The surface this binder covers on thioredoxin, a small redox protein taken here from Gammaproteobacteria, is formed mainly by two helices and a neighbouring loop. Methionines and prolines make much of it nonpolar, with polar side chains scattered among them. The binder is a nanobody of 125 residues. Every structure and every effect on binding described here comes from computation rather than measurement.

Target sequence: MMKQLTSADSLDELLSQHKFSLLYFTASWCGPCKSMSPVVEGLSGMMNGRFNTIKVDVDQVPTSAADYGIRSVPTLMLVKNGEIIDQRVGGVPPQQLMQWLEQLT

Starting nanobody: QVQLVESGGGSVQAGGSLRLSCAASGKTDTIFLQGWFRQAPGKEREGVAALLVSTGSTYYADSVKGRFTVSLDNAKNTVYLQMNSLKPEDTALYYCAALVSDPSRASGFFSNTYWGQGTQVTVSA

Modelled complex:
Amino acid sequence: MMKQLTSADSLDELLSQHKFSLLYFTASWCGPCKSMSPVVEGLSGMMNGRFNTIKVDVDQVPTSAADYGIRSVPTLMLVKNGEIIDQRVGGVPPQQLMQWLEQLT
Amino acid sequence: QVQLVESGGGSVQAGGSLRLSCAASGKTDTIFLQGWFRQAPGKEREGVAALLVSTGSTYYADSVKGRFTVSLDNAKNTVYLQMNSLKPEDTALYYCAALVSDPSRASGFFSNTYWGQGTQVTVSA
Repeated sequence: MMKQLTSADSLDELLSQHKFSLLYFTASWCGPCKSMSPVVEGLSGMMNGRFNTIKVDVDQVPTSAADYGIRSVPTLMLVKNGEIIDQRVGGVPPQQLMQWLEQLT
Repeated sequence: QVQLVESGGGSVQAGGSLRLSCAASGKTDTIFLQGWFRQAPGKEREGVAALLVSTGSTYYADSVKGRFTVSLDNAKNTVYLQMNSLKPEDTALYYCAALVSDPSRASGFFSNTYWGQGTQVTVSA
């Protein structure tokens, strides 16, 4: 299930609660995100128990994007035990995204 | 576009078995991931089992591992969920879902999730 981060949330605390987390940085103006967001949401539900997914809208929570050095959207970051282990910048085809998540979680 | 129709739900005693079916029609060659979700009254919908069409890889929620099996009959465009050793906590409305990629859209990144209408599974003690 995909949680949308708010300014009231602590991203560090959310990441500490799960072995694997997928950070999905996005924005309402992001063209490729329109195609990718449903994919990320569907994969999060179907791969239940493999990772926790956190959606970060860079306009709504700009401090989190800045803290992680995000320079463009969409960006996906895979976090294991609180540490970033890999990332994908830009749109990712659904099957590549699935293979990436399957390999690393 | 894809249409999904579930069947096979019903009532069964704890320890029993049921097999759910999800028949897909439409642009079924665009489906890359198919699976099952469930929602019990007062609870959030959760993923139960899924199958990656290209490799046959399967994924299961921890609560159903070893008891449920998802499979695909490509010739019939039908995904099955075999549910064994059923427990009262498996009682829920079960939905089939398909994640599709439509290369006819402007980019190869377009996708949608399609849902069936749901089929009720009730497991009595």

Numbering runs sequentially along each chain and follows no antibody scheme. Each variant is made from the parent sequence, meaning the best design so far, and is compared with it.

## Variant 1: Leu99 to Trp

Leu99, in the binder's CDR3, rests against target Val39 and Leu43. What Leu99 to Trp does, basically, is reduce predicted binding, so the parent sequence stands. The variant has no reliable placement on the target. The indole ring may be too bulky for this spot on the helix.

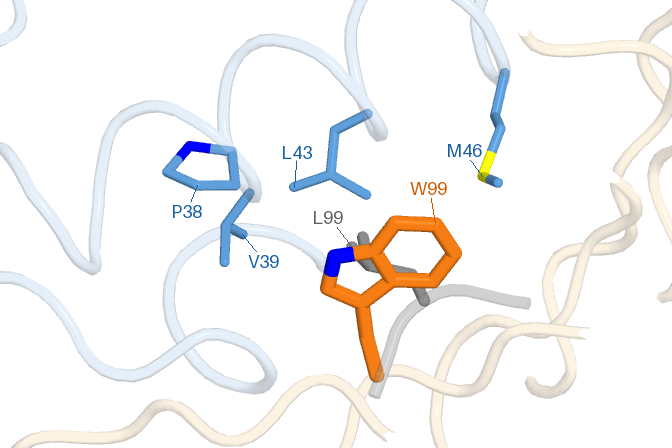
Leu99 to Trp near target Pro38, Val39, Leu43 and Met46, with the old side chain gray, the new one orange and the target's residues blue. Here and below, any dashes link polar atoms that lie close in one sampled model; only those that persist from model to model count as bonds in the text.

## Variant 2: Thr113 to Leu

Binder Thr113, also in CDR3, only grazes target Pro38. The Thr113 to Leu mutant looks like a large improvement in predicted binding, and it becomes the parent sequence. Leucine lies across target Pro38, Glu41 and Gly42. Elsewhere, binder Ser101 gains a hydrogen bond to target Gln95, while binder Phe109 leaves target Gly91. Glycine leaves the helix surface exposed, and a longer nonpolar side chain probably covers it better than threonine can.

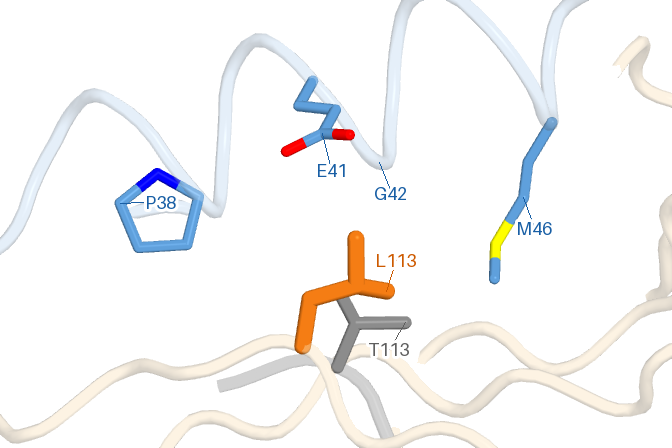
Thr113 to Leu with target Pro38, Glu41, Gly42 and Met46.

## Variant 3: Tyr59 to Trp

In CDR2, binder Tyr59 touches target Met47, Met98 and Glu102, and hydrogen-bonds to that glutamate. Under Tyr59 to Trp, the interface is predicted to become much weaker, and tyrosine stays. No dependable complex emerges. Tryptophan is aromatic too, but it is wider and lacks the hydroxyl, so it probably cannot reproduce tyrosine's fit.

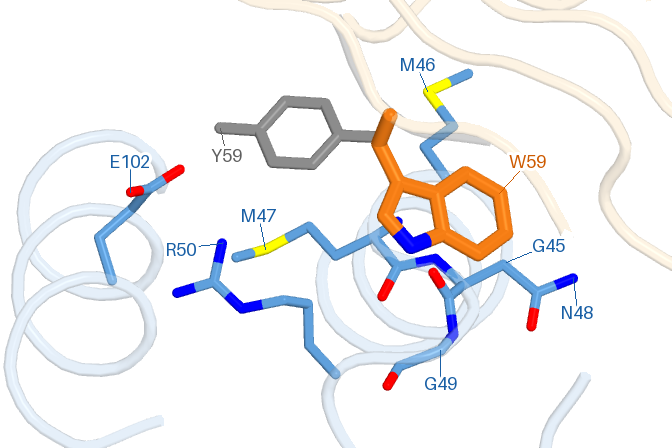
Tyr59 to Trp, laid onto the parent's pose, with target Met46, Met47, Asn48, Arg50 and Glu102 among the residues drawn.

## Variant 4: Ser101 to Arg and Leu113 to Val

In the binder's CDR3, Ser101 touches target Pro94 and hydrogen-bonds to Gln95, while Leu113 covers target Pro38, Glu41 and Gly42. Together, these replacements decrease the predicted affinity, and neither is kept. Arg101 still bonds to target Gln95, but Val113 meets target Pro38 and Val39, giving up Glu41 and Gly42. Valine's shorter reach may matter, though its effect cannot be separated from the arginine's.

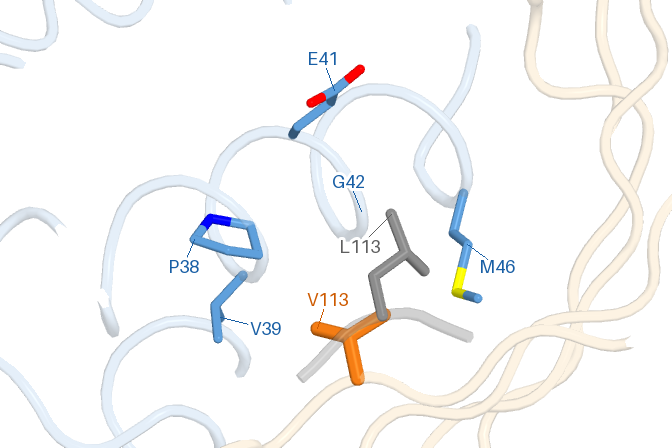
Leu113 to Val with target Pro38, Val39, Glu41, Gly42 and Met46.

## Variant 5: Gly35 to Thr

Binder Gly35, in CDR1, makes slight contact with target Met46. When Gly35 to Thr is modelled, the complex is greatly destabilized, so glycine remains. The binder's position becomes uncertain. A branched side chain may crowd the methionine or disturb the nanobody's own packing.

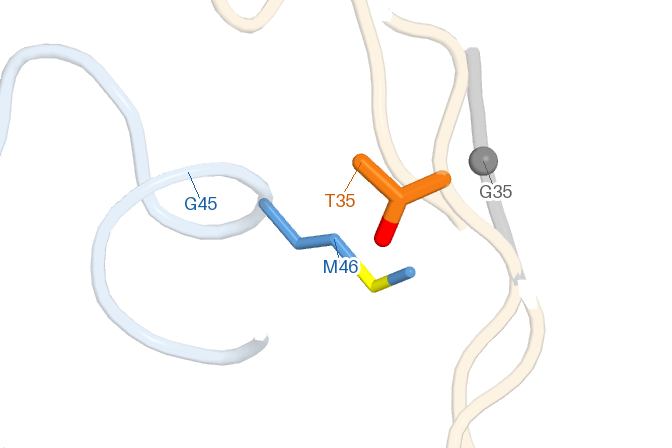
Gly35 to Thr, laid onto the parent's pose, with target Gly45 and Met46.

## Variant 6: Asn112 to Ile

Asn112, in the binder's CDR3, just brushes target Pro38. If Asn112 to Ile is made, the binder is expected to bind far worse, and the replacement is dropped. Isoleucine finds no lasting contact. Binder Phe110 picks up target Ser35, but binder Phe32, Phe37 and Tyr59 lose packing against target Met98, Met1 and Glu102, respectively. Such distant losses suggest a slight reseating of the binder, with no new nonpolar contact at position 112 to compensate.

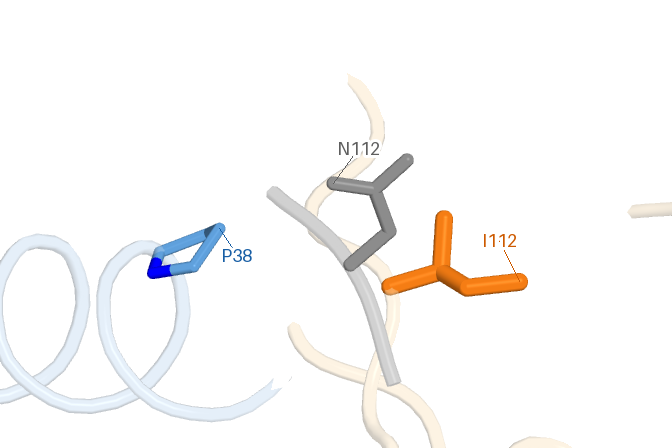
Asn112 to Ile with target Pro38.

## Variant 7: Phe109 to Ile and Leu113 to Arg

Binder Phe109, in CDR3, sits against target Pro93 and Pro94, and binder Leu113 covers target Pro38, Glu41 and Gly42. What this pair does is sharply reduce predicted binding, so the parent sequence holds. No trustworthy arrangement of the chains appears. Losing an aromatic ring beside prolines could be costly, as could putting a charge on the exposed helix, and either or both may be responsible.

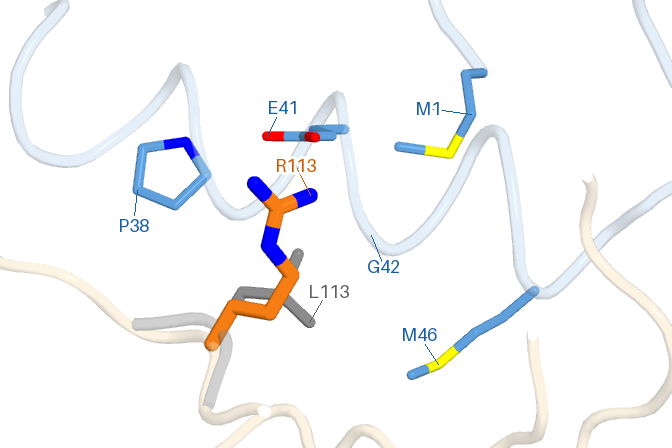
Leu113 to Arg, laid onto the parent's pose, with target Met1, Pro38, Glu41, Gly42 and Met46.

## Variant 8: Ala50 to Thr and Ala97 to Pro

Binder Ala50, in CDR2, presses against target Met46, which binder Ala97 in CDR3 only skims. This double mutant looks like a big step backward in the prediction, and both alanines stay. The model cannot place it with confidence. Threonine adds bulk beside the methionine and proline restricts the backbone, but this variant cannot tell those effects apart.

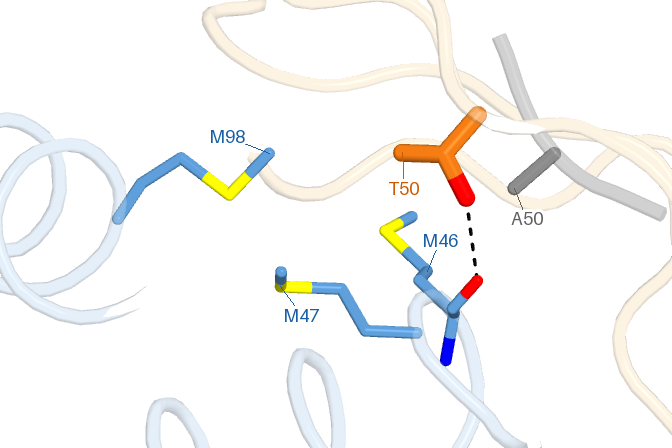
Ala50 to Thr with target Met46, Met47 and Met98.

## Variant 9: Tyr59 to Val

Binder Tyr59 spans target Met47, Met98 and Glu102, with its hydrogen bond to the last. Under Tyr59 to Val, the modelled interface becomes much weaker, and the variant is set aside. Valine touches target Met47 and Arg50 but loses Met98 and Glu102. Binder Ser101 also loses target Pro94 and Gln95. A short nonpolar side chain apparently supplies neither tyrosine's reach nor its polar tip.

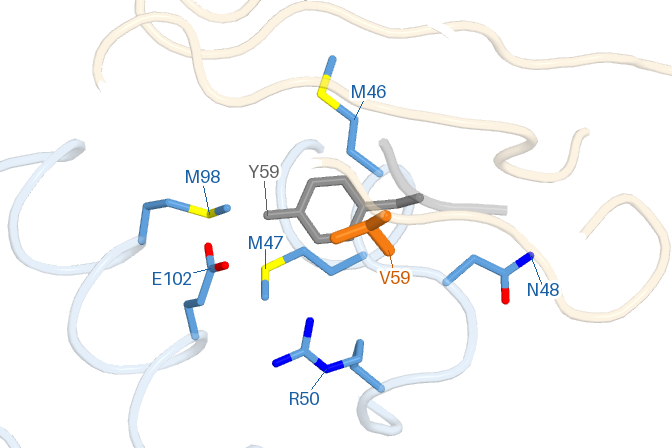
Tyr59 to Val with target Met46, Met47, Asn48, Arg50, Met98 and Glu102.

## Variant 10: Leu99 to Phe and Ser101 to Gly

Binder Leu99 lies on target Val39, Gly42 and Leu43, and binder Ser101 touches target Pro94 and bonds to Gln95. These changes leave the predicted affinity about the same, and the parent sequence is retained. Phe99 keeps leucine's partners and adds target Met46, while Gly101 loses the hydrogen bond and hardly reaches Gln95. A gain may offset a loss, or both effects may be small. Position 99 seems to accommodate a ring smaller than tryptophan's, at least alongside Gly101.

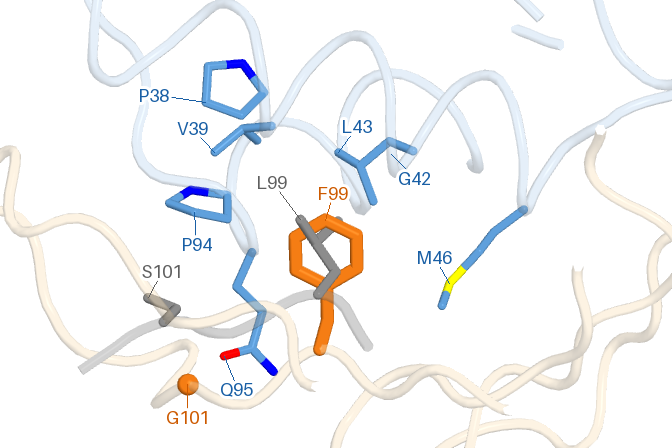
Leu99 to Phe and Ser101 to Gly with target Pro38, Val39, Gly42, Leu43, Met46, Pro94 and Gln95.

## Variant 11: Phe32 to Tyr

Binder Phe32, in CDR1, nestles against target Pro94 and Met98. When Phe32 to Tyr is modelled, the complex is strongly destabilized, so phenylalanine stays. Tyrosine contacts target Gln95 instead, and binder Ser101 loses its hold on target Pro94 and Gln95. The added hydroxyl probably suits this nonpolar spot poorly and displaces the ring.

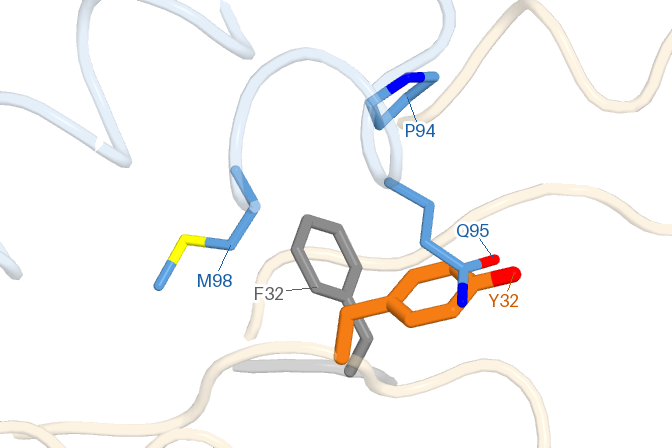
Phe32 to Tyr with target Pro94, Gln95 and Met98.

## Variant 12: Ala50 to Thr

Binder Ala50, which abuts target Met46, is now replaced on its own. If Ala50 to Thr is made, the binder is predicted to bind far worse, and alanine is kept. Again no convincing complex forms. Threonine alone is therefore enough to cause a loss like that of variant 8, probably because there is little room beside Met46. The effect of Pro97 remains unknown.

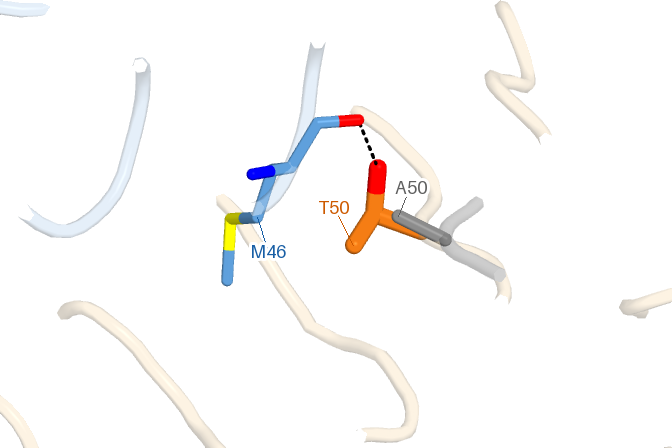
Ala50 to Thr with target Met46.

## Variant 13: Tyr59 to His and Leu113 to Ser

Binder Tyr59 contacts target Met47, Met98 and Glu102, while binder Leu113 covers target Pro38, Glu41 and Gly42. What these replacements do together is greatly reduce computed binding, and neither is carried forward. The binder has no well-defined position. Both new side chains are smaller and more polar, so packing may suffer at either site.

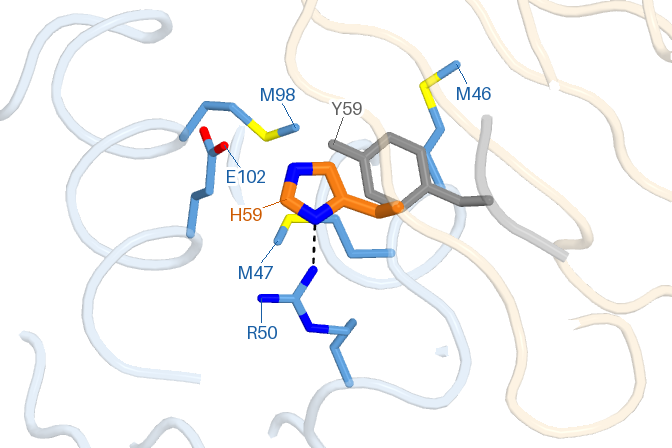
Tyr59 to His with target Met46, Met47, Arg50, Met98 and Glu102.

## Variant 14: Tyr59 to Glu

Binder Tyr59 sets its ring by target Met47 and Met98 and its hydroxyl by Glu102. The Tyr59 to Glu mutant looks like a major step backward for predicted binding, and the parent sequence is unchanged. Its docking is unresolved. Glutamate removes the ring and may repel target Glu102. Taken together, the replacements here suggest a need for tyrosine's particular shape and hydroxyl.

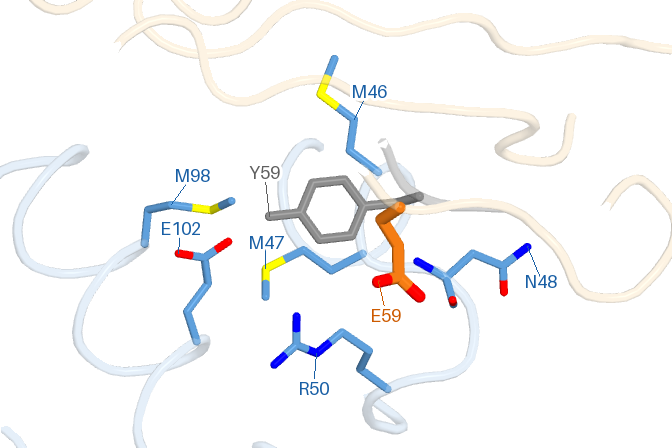
Tyr59 to Glu with target Met46, Met47, Asn48, Arg50, Met98 and Glu102.

## Variant 15: Leu33 to Phe

Binder Leu33, in CDR1, touches target Met46 and Met98. Under Leu33 to Phe, the interface is predicted to become stronger, and this is the new parent sequence. Phenylalanine keeps both methionines and adds target Leu43 and Met47. The larger ring probably fills the nonpolar space between the helices more fully. That appears to outweigh binder Tyr59's lost packing against target Met98 and Glu102, and binder Ser101's lost bond to target Gln95.

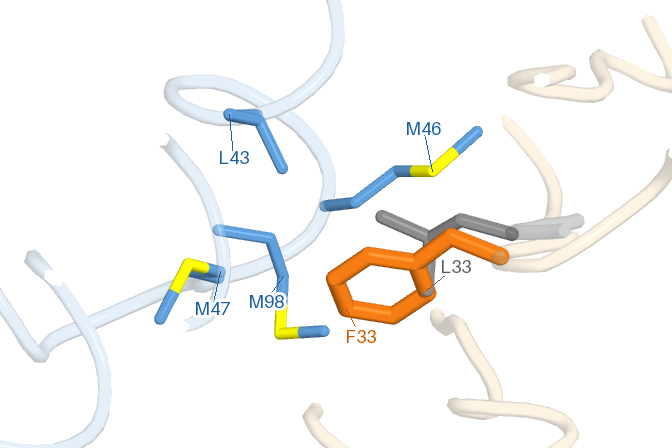
Leu33 to Phe with target Leu43, Met46, Met47 and Met98.

## Variant 16: Leu52 to Val

Binder Leu52, in CDR2, leans on target Met98. Within the binder, the Leu52 to Val change increases predicted affinity, and it joins the parent sequence. Valine keeps the Met98 contact, and binder Tyr59 regains its packing against target Glu102. The smaller side chain may let its neighbours settle more comfortably.

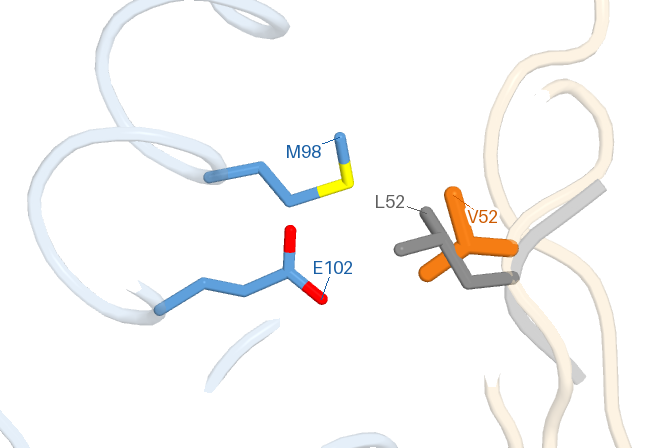
Leu52 to Val with target Met98 and Glu102.

## Variant 17: Ser57 to Thr

In the parent sequence, binder Ser57 of CDR2 makes only glancing contact with target Glu102. When Ser57 to Thr is modelled, the complex is essentially unaffected, so serine stays. Threonine is just as marginal a partner, and binder Tyr59 loses its packing against Glu102. The extra methyl group seems to find nothing useful to cover.

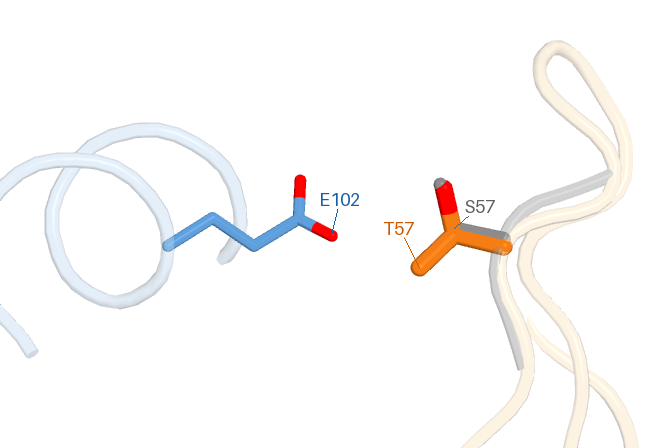
Ser57 to Thr with target Glu102.

## Variant 18: Ser107 to Asp and Asn112 to Glu

In the binder's CDR3, Ser107 has no persistent target contact, and Asn112 now touches target Val39. With both replacements made, the binder is expected to bind better, and both are kept. Asp107 also makes no lasting contact, and Glu112 only grazes target Pro38. The whole binder shifts: its Val52 and Tyr59 gain target Met46 as its Phe37 loses it, and its Phe33 trades target Met47 and Met98 for Gly42. The contacts do not explain the gain, and neither replacement can be credited alone.

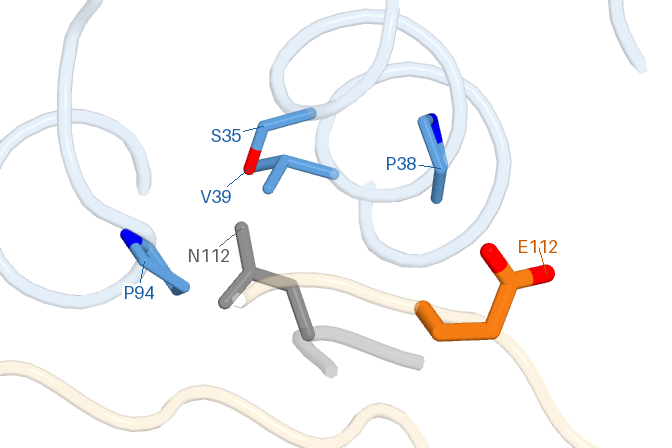
Asn112 to Glu with target Ser35, Pro38, Val39 and Pro94.

## The resulting design

Variant 18 is the best design overall, with a confidently modelled interface and far better predicted binding than the start. It carries Leu33 to Phe, Leu52 to Val, Ser107 to Asp, Asn112 to Glu and Thr113 to Leu.

Final sequence: QVQLVESGGGSVQAGGSLRLSCAASGKTDTIFFQGWFRQAPGKEREGVAALVVSTGSTYYADSVKGRFTVSLDNAKNTVYLQMNSLKPEDTALYYCAALVSDPSRADGFFSELYWGQGTQVTVSA

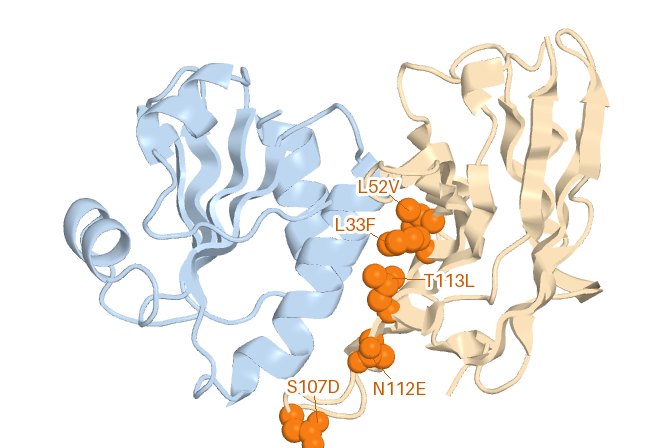
The whole final complex, with the target pale blue, the binder pale orange and the side chains that differ from the start as orange spheres.

## What this target wants

The predictions favor closely fitted nonpolar side chains around target Met46 and Met98. On the binder, this means phenylalanine at 32 and 33, a compact valine at 52, and very small residues at 35 and 50. Binder Tyr59 combines packing against the methionines with a hydrogen bond to target Glu102, and no replacement tried matches it.

Along the target helix from Pro38 to Gly42, the predictions favor binder Leu113 and a moderately sized nonpolar residue at 99. Acidic residues at binder positions 107 and 112 are favored as a pair, for reasons that remain unclear.

The changes to avoid in the binder, by these predictions, are threonine at 35 or 50, tyrosine at 32, tryptophan at 99, isoleucine at 112 and the loss of Tyr59. Extra bulk appears to help only where the target leaves nonpolar surface uncovered and room to reach it.